Researcher: The site on this DinB family protein is a largely hydrophobic stretch of helix, bordered by loops and interrupted by polar and charged groups. How does a 65-residue minibinder cover the greasy part while satisfying the rest?

The target sequence: MNIELNQVVDDWRYLRNNTKAFINELTDEELNRKMPRPGIDTFMKHFEEMCDVEQAYLDACISGFMEFDCVKENDEYDGSSTKADILSKMQIQDDRIDDIISQYAENKVVWDEDDVKTICSQLRNLCMHETLHIGQLIAFSYTMGISIPEYVVEGWALS

The starting binder: SREYMSKEEAEEVLEEAEKAGKKFVEKFSKDGNGPFSIKLARMFFLGMQSELLYVLSDEDYFKES

A model of the two together, with the target as the first chain:
Amino acid sequence: MNIELNQVVDDWRYLRNNTKAFINELTDEELNRKMPRPGIDTFMKHFEEMCDVEQAYLDACISGFMEFDCVKENDEYDGSSTKADILSKMQIQDDRIDDIISQYAENKVVWDEDDVKTICSQLRNLCMHETLHIGQLIAFSYTMGISIPEYVVEGWALS
Amino acid sequence: SREYMSKEEAEEVLEEAEKAGKKFVEKFSKDGNGPFSIKLARMFFLGMQSELLYVLSDEDYFKES
């Protein structure tokens, strides 16, 4: 296992800890408060989508083909999951990462005929997806006057 | 709870996002992570910006601010 792959896995876990800080520290009311936007308009809907995207990315590391069959359209997420449901889904997928990097490190992931990614590049793209959502959740927090978890404030040097 | 963000507050949040992205790049570029840390900072900023653009484009959102 190479140093670059270990580093991207460490980055993923750091980013996921930011997401979990929101899940753990916000109330159920705050997690389901609606923003004026189409589609994923609550914190909980973001988490539901993020779990599906993580599953899709990790499945592709094993199968060799990027497919989004398990990811719903943004307007199909209903936010009905509980904190425990989301945390359990995240744990199940995050536990797969060690097996992927130990057993499938040399796999390639085909996104398109001319777009083939290494496992490291696949995980970097997953990190970018998680980071996009972290920015969205912080904006949700500012917009709705919800306190941003201290772990997130410190990690991104927010005011 | 908060009712709505003012236009001025939305602009301040965008400024905070830019500051945070610059600090993130500076922190991680010093550790040899420069190209990837720049991509993450850009995604962070785009995430915040995309949400605030929905708010800034919603005519009803600013009626009471």

Modeller: None of these binders has been made or assayed; their structures and binding effects are predictions. The binder's second helix lies along the target from Arg124 to Tyr142, while its first reaches the target's Tyr142 and Trp156. Mutated residues always belong to the binder, and the partners they touch to the target.

Researcher: Glu16 hydrogen-bonds to Ser159, Leu40 and Met43 meet Met128, and Met48 covers Gly135, Ile138 and Tyr142. What about Glu16 to Asp, Leu40 to Pro, Met43 to Ile and Met48 to Pro?

Modeller: Predicted affinity is far lower, and no reliable pose emerges. Proline lacks the backbone NH that a helix needs, so two of them probably disrupt the main binding helix.

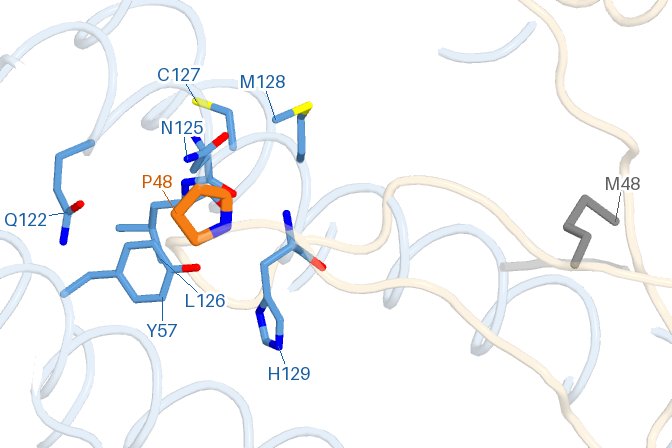
Met48 to Pro, laid onto the earlier pose near target Cys127 and Met128, with the old side chain gray, the new orange and target residues blue. Throughout, dashed lines are the polar contacts of just the one model drawn; some don't hold up in repeat predictions, and the text doesn't count them.

Researcher: And Ser1 to Tyr with Glu51 to Trp? Ser1 grazes Arg33, while Glu51 forms a salt bridge with Arg37 and a hydrogen bond to Gln136.

Modeller: This mutant is expected to be a weaker binder, and its placement is uncertain. Trading the carboxylate for a bulky neutral ring is the likelier cause.

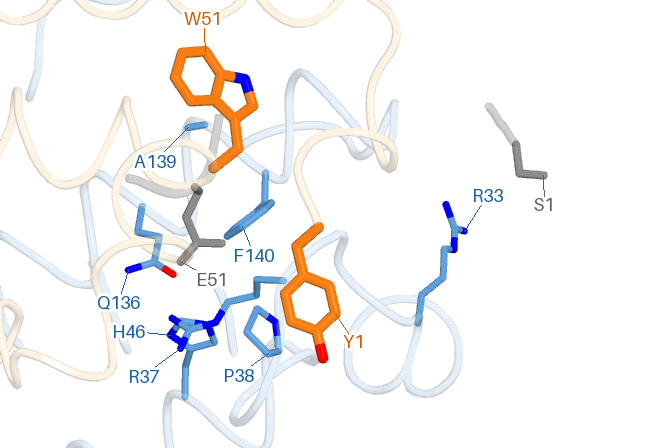
Glu51 to Trp and Ser1 to Tyr, with target Arg33, Arg37 and Gln136.

Researcher: Take Arg2 to Lys, Glu3 to Arg, Phe24 to Leu and Ile38 to Val. Only Phe24 has a substantial contact, with Trp156.

Modeller: The combination is computed to be favorable and becomes the current lead. Leu24 keeps Trp156, and the other three have no lasting contact. Elsewhere, binder Val55 gains Met35 and Asp58 gains Pro36, but the contacts don't single out a responsible mutation.

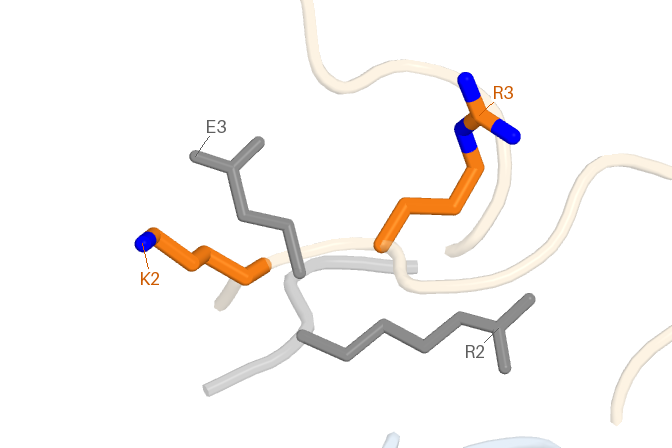
Arg2 to Lys and Glu3 to Arg, with the old binder laid onto the new pose and no target residue close enough to draw.

Researcher: What of Ala20 to Leu, Asp31 to Glu, Val55 to Ala and Asp58 to Asn? The first two skim the target, Val55 rests on Met35 and Thr143, and Asp58 on Pro36.

Modeller: The modelled interaction gets weaker. Leu20 settles against Leu158, but Glu31 and Ala55 lose contact and Asn58 only brushes Pro36. Loosening the hold on that target loop may outweigh the gain.

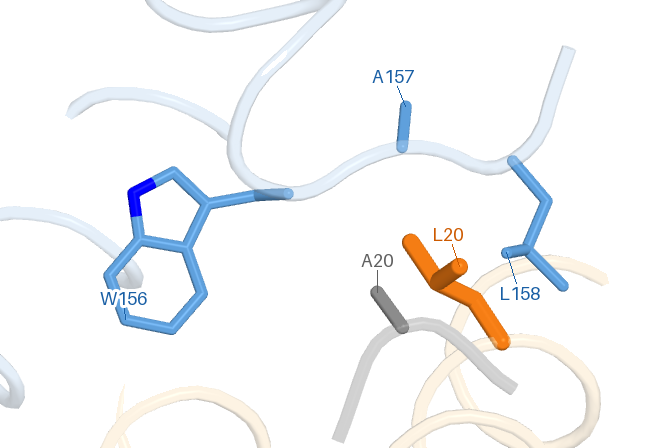
Ala20 to Leu, beside target Trp156, Ala157 and Leu158.

Researcher: Consider Met43 to Ile, Phe44 to Val, Met48 to Ile and Asp58 to His. The first three line the target helix from Met128 to Tyr142, with Phe44 also on Trp156, and Asp58 touches Pro36.

Modeller: Predicted affinity is higher, so all four carry forward. Ile43 keeps Met128, Thr131 and Leu132, Val44 meets Ile134 and Trp156, Ile48 retains Gly135 and Ile138, and His58 disengages. Compact branched side chains may seat the helix more snugly, though none can be credited alone.

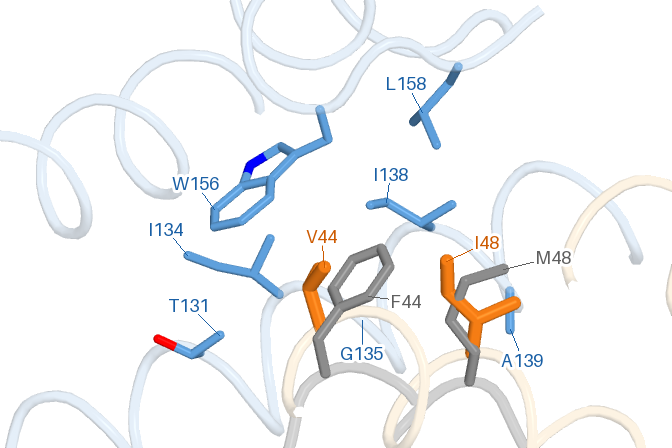
Phe44 to Val and Met48 to Ile, against target Ile134, Gly135, Ile138 and Trp156.

Researcher: From there, Val44 to Leu and Gly47 to Ala? Val44 has Ile134 and Trp156, and Gly47 lightly touches Leu132, Gly135 and Gln136.

Modeller: Predicted affinity is essentially unchanged, and the current lead stays. Leu44 adds Thr131, Gly135 and Ile138, and Ala47 rests on Leu132 and Gly135, but binder Leu46 loses Leu132. More contact need not mean a better fit.

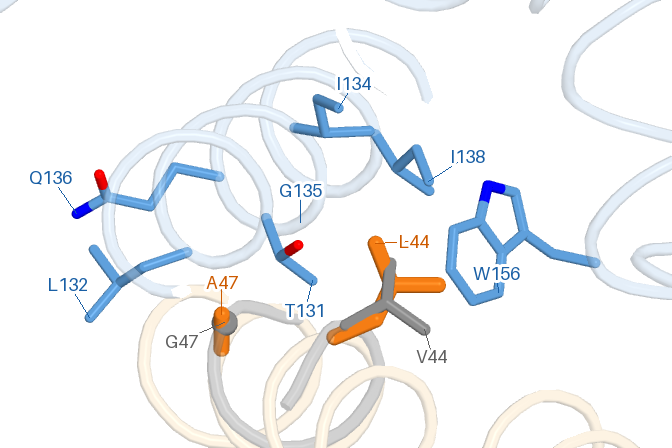
Val44 to Leu and Gly47 to Ala, with target Leu132, Gly135 and Trp156.

Researcher: Tyr4 and Tyr61 touch Pro36, Phe36 spans Arg124, Cys127 and Met128, and Tyr54 lies on Arg37 and Pro38. What about Tyr4 to Asp, Phe36 to Met, Tyr54 to Trp and Tyr61 to Phe?

Modeller: That set is computed to be unfavorable. Trp54 and Phe61 keep their partners, but Asp4 lets go and Met36 retains only Arg124. The lost aromatic packing plausibly explains it.

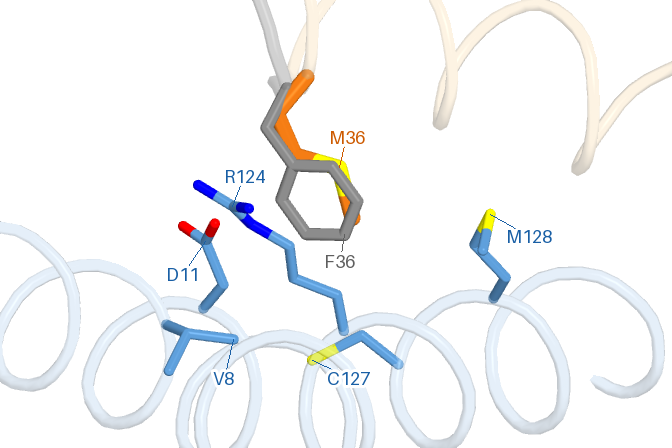
Phe36 to Met, near target Arg124, Cys127 and Met128.

Researcher: And Tyr4 to Asp with Leu24 to Ile, Ala41 to Gly and Glu51 to Lys? Tyr4 meets Pro36, Leu24 and, faintly, Ala41 meet Trp156, and Glu51 pairs with Arg37.

Modeller: The modelled interaction gets much weaker, with no dependable pose. Lysine would bring a positive charge toward Arg37, and glycine may also destabilize the helix.

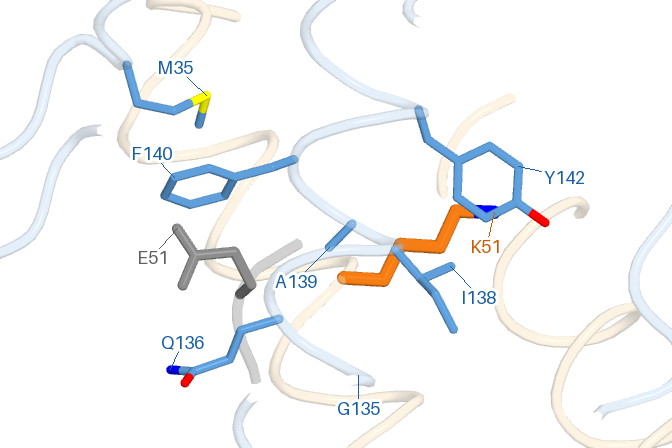
Glu51 to Lys, laid onto the earlier pose beside target Gln136, Ala139 and Phe140.

Researcher: How about Ser37 to Lys, Leu40 to Val, Ile43 to Trp and Leu52 to Met? Ser37 grazes Asp11, Leu40 and Ile43 share Met128 and Thr131, and Leu52 touches Ala139.

Modeller: Predicted affinity is lower. Val40 gains Trp156 but leaves Cys127 and Met128, Trp43 keeps only Met128, and the other two retain their partners. Tryptophan may be too bulky here, and valine too short.

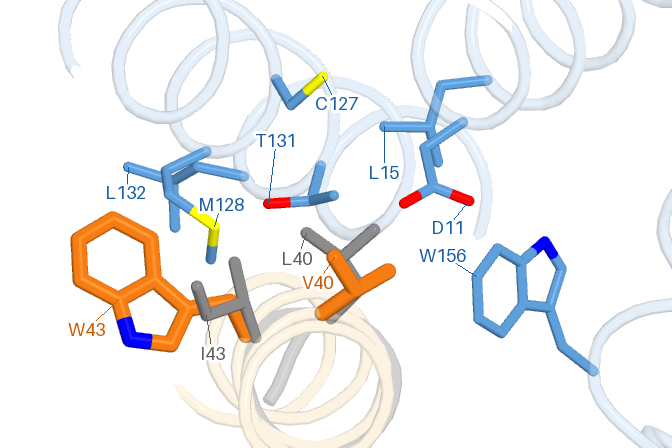
Leu40 to Val and Ile43 to Trp, with target Cys127, Met128 and Thr131.

Researcher: Leu24 contacts Trp156, Phe28 skims Gly155, and Phe36 and Leu40 cover Cys127 and Met128. What follows from Leu24 to His, Phe28 to His, Phe36 to Tyr and Leu40 to His?

Modeller: The mutant is expected to be a far weaker binder and cannot be placed reliably. Burying polar groups against this greasy surface probably costs too much desolvation.

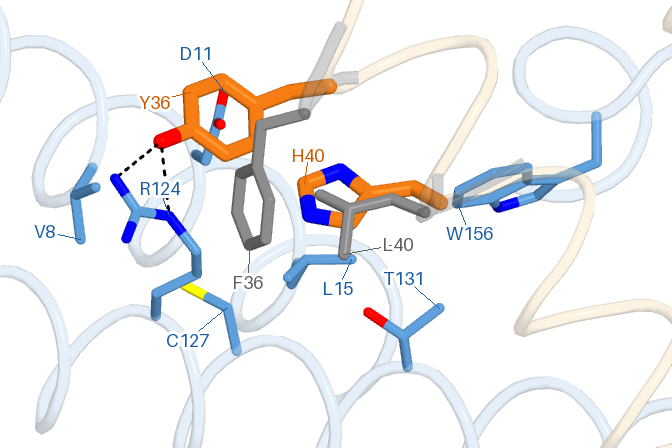
Leu40 to His and Phe36 to Tyr, near target Arg124, Cys127 and Thr131.

Researcher: What about Val13 to Thr and Ala17 to Asn, in the first helix? Val13 touches Tyr142, and Ala17 has no regular partner.

Modeller: The modelled interaction gets much stronger, making this the current lead. Both new residues lie against Tyr142, binder Tyr4 gains Met144, and binder Met5 forms a backbone-to-backbone hydrogen bond with Thr143. Small polar groups may suit the tyrosine's edge and help the binder's N-terminal loop settle, but their separate effects are unknown.

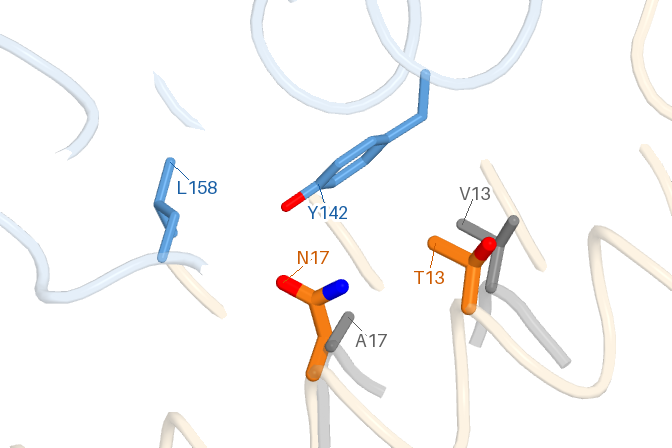
Val13 to Thr and Ala17 to Asn, with target Tyr142 and Leu158.

Researcher: Then Asn17 to Arg, Leu24 to Ile, Leu40 to Glu and Gly47 to Ala? Their partners include Tyr142, Trp156, Met128 and, lightly, Gly135, respectively.

Modeller: This is computed to be highly unfavorable, leaving no trustworthy pose. A charge buried at position 40 is my main suspect.

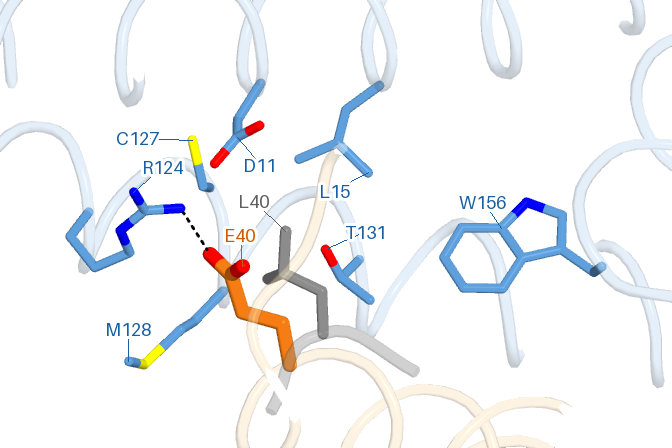
Leu40 to Glu, among target Cys127, Met128 and Thr131.

Researcher: And Gly47 to Ala with Phe45 to Tyr? Phe45 rests on Leu158, while Gly47 skims the target helix.

Modeller: Predicted affinity is lower. Ala47 again meets Leu132 and Gly135, but Tyr45 loses Leu158 and binder Asn17 loses Tyr142. Since Ala47 is tolerated alongside Leu44, the added hydroxyl seems the likelier problem.

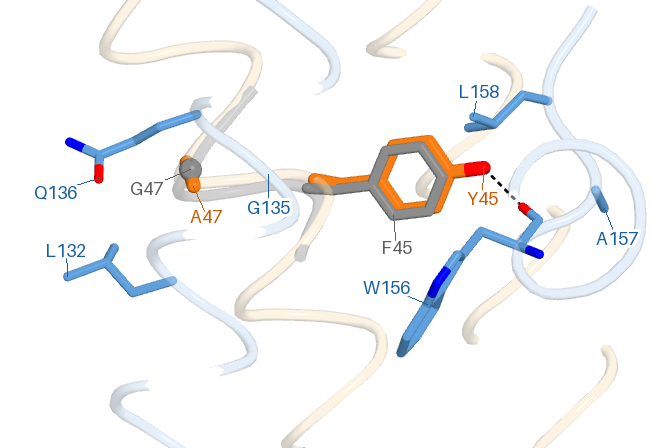
Gly47 to Ala and Phe45 to Tyr, with target Leu132, Gly135 and Leu158.

Researcher: Asn17 sits on Tyr142 and Leu24 on Trp156. How do Asn17 to Gln and Leu24 to Ile fare?

Modeller: The modelled interaction gets weaker. Gln17 adds a hydrogen bond to Tyr142, but Ile24 trades Trp156 for Ala157. Leaving the broad indole ring may cost more than that bond returns.

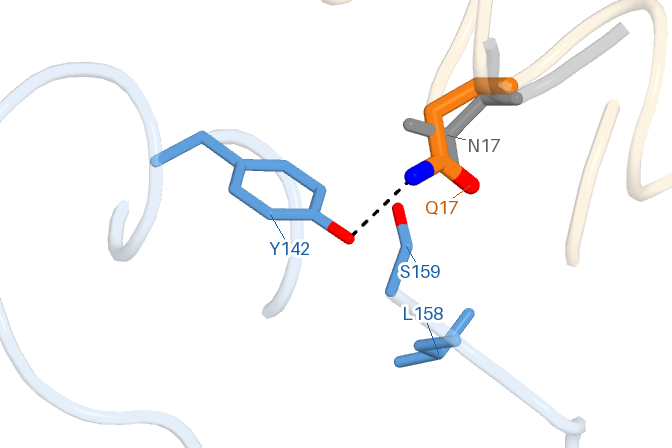
Asn17 to Gln, near target Tyr142, Leu158 and Ser159.

Researcher: Consider Tyr4 to Trp, Leu40 to Gln, Gly47 to Leu and Leu52 to Asn. Tyr4 hydrogen-bonds to the Lys34 backbone, Leu40 covers Cys127, Met128 and Thr131, and the others make glancing contacts.

Modeller: This mutant is expected to be a much weaker binder, with its pose unresolved. It removes Tyr4's hydroxyl, makes position 40 polar and may crowd position 47, any of which could contribute.

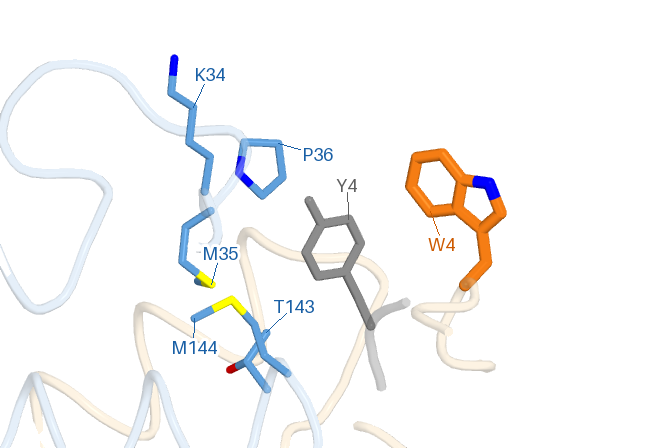
Tyr4 to Trp, laid onto the earlier pose near target Lys34, Pro36 and Thr143.

Researcher: What of Ile43 to Ser and Glu51 to Ile? Ile43 covers Met128, Thr131 and Leu132, and Glu51 bonds with Arg37 and Gln136.

Modeller: The pair is computed to be unfavorable. Ser43 hydrogen-bonds to Thr131 and the Met128 backbone but loses Leu132. Ile51 fits against Met35, Gln136, Ala139 and Phe140 without either polar bond. The new contacts apparently cannot repay those losses.

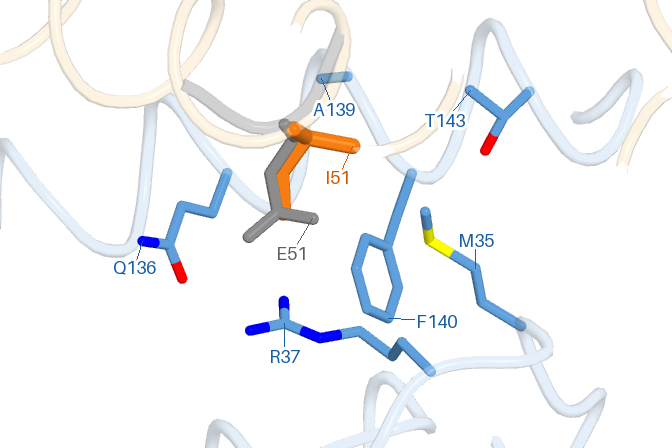
Glu51 to Ile, with target Met35, Arg37, Gln136 and Phe140.

Researcher: And Ala41 to Leu, Val44 to Ile, Gly47 to Ile and Ser50 to Ala? Val44 contacts Thr131, Ile134 and Trp156, and the rest touch little or nothing.

Modeller: Predicted affinity is far lower, and the binder finds no convincing position. Added bulk, especially opposite target Gly135, may hold the helices apart.

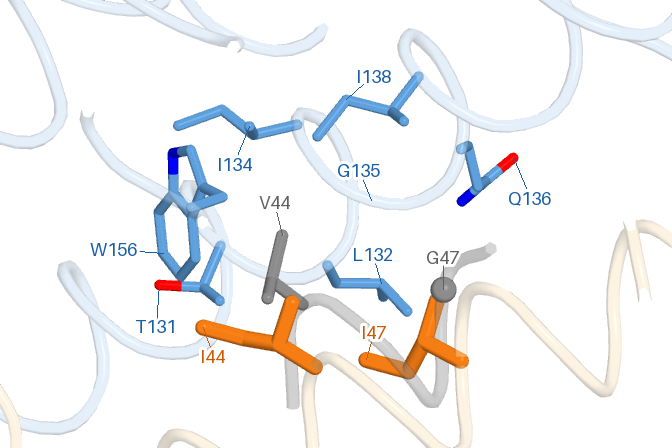
Val44 to Ile and Gly47 to Ile, facing target Ile134, Gly135 and Trp156.

Researcher: Val44 has those same partners, and Phe62 lies on Met35, Pro36 and Thr143. What about Val44 to Pro with Phe62 to Lys?

Modeller: The modelled interaction gets far weaker, without a settled pose. Proline probably distorts the binding helix, while lysine removes an aromatic contact.

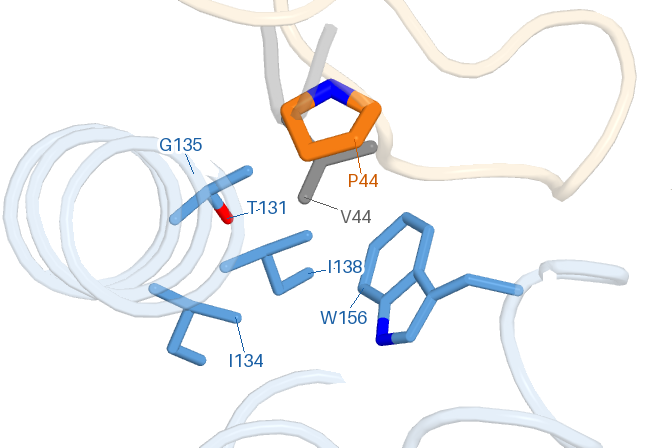
Val44 to Pro, beside target Thr131, Ile134 and Trp156.

Researcher: Which design is best overall?

Modeller: The current lead, which is expected to be a far stronger binder than the start. It carries Lys2, Arg3, Thr13, Asn17, Leu24, Val38, Ile43, Val44, Ile48 and His58.

Its sequence: SKRYMSKEEAEETLEENEKAGKKLVEKFSKDGNGPFSVKLARIVFLGIQSELLYVLSHEDYFKES

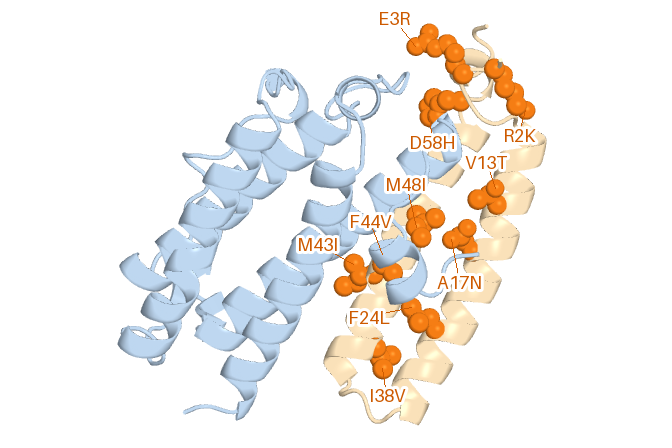
The final complex, with the target pale blue, the binder pale orange and side chains that differ from the start as orange spheres.

Researcher: So what does this target want from a binder?

Modeller: The mutations come in groups, so each preference is an inference. The predictions favor an unbroken helix that lays Phe36, Leu40 and compact hydrophobic residues at 43, 44 and 48 along the target from Arg124 to Ile138. They favor keeping binder position 47 small and Glu51 paired with target Arg37 and Gln136.

Around that core, they favor Leu24 on target Trp156, Phe45 on target Leu158, small polar residues at 13 and 17 beside target Tyr142, and aromatics at 4, 61 and 62 around target Pro36. They disfavor proline in the binding helix, polarity or charge at 40, large side chains at 43 or 47, and giving up the carboxylate at 51.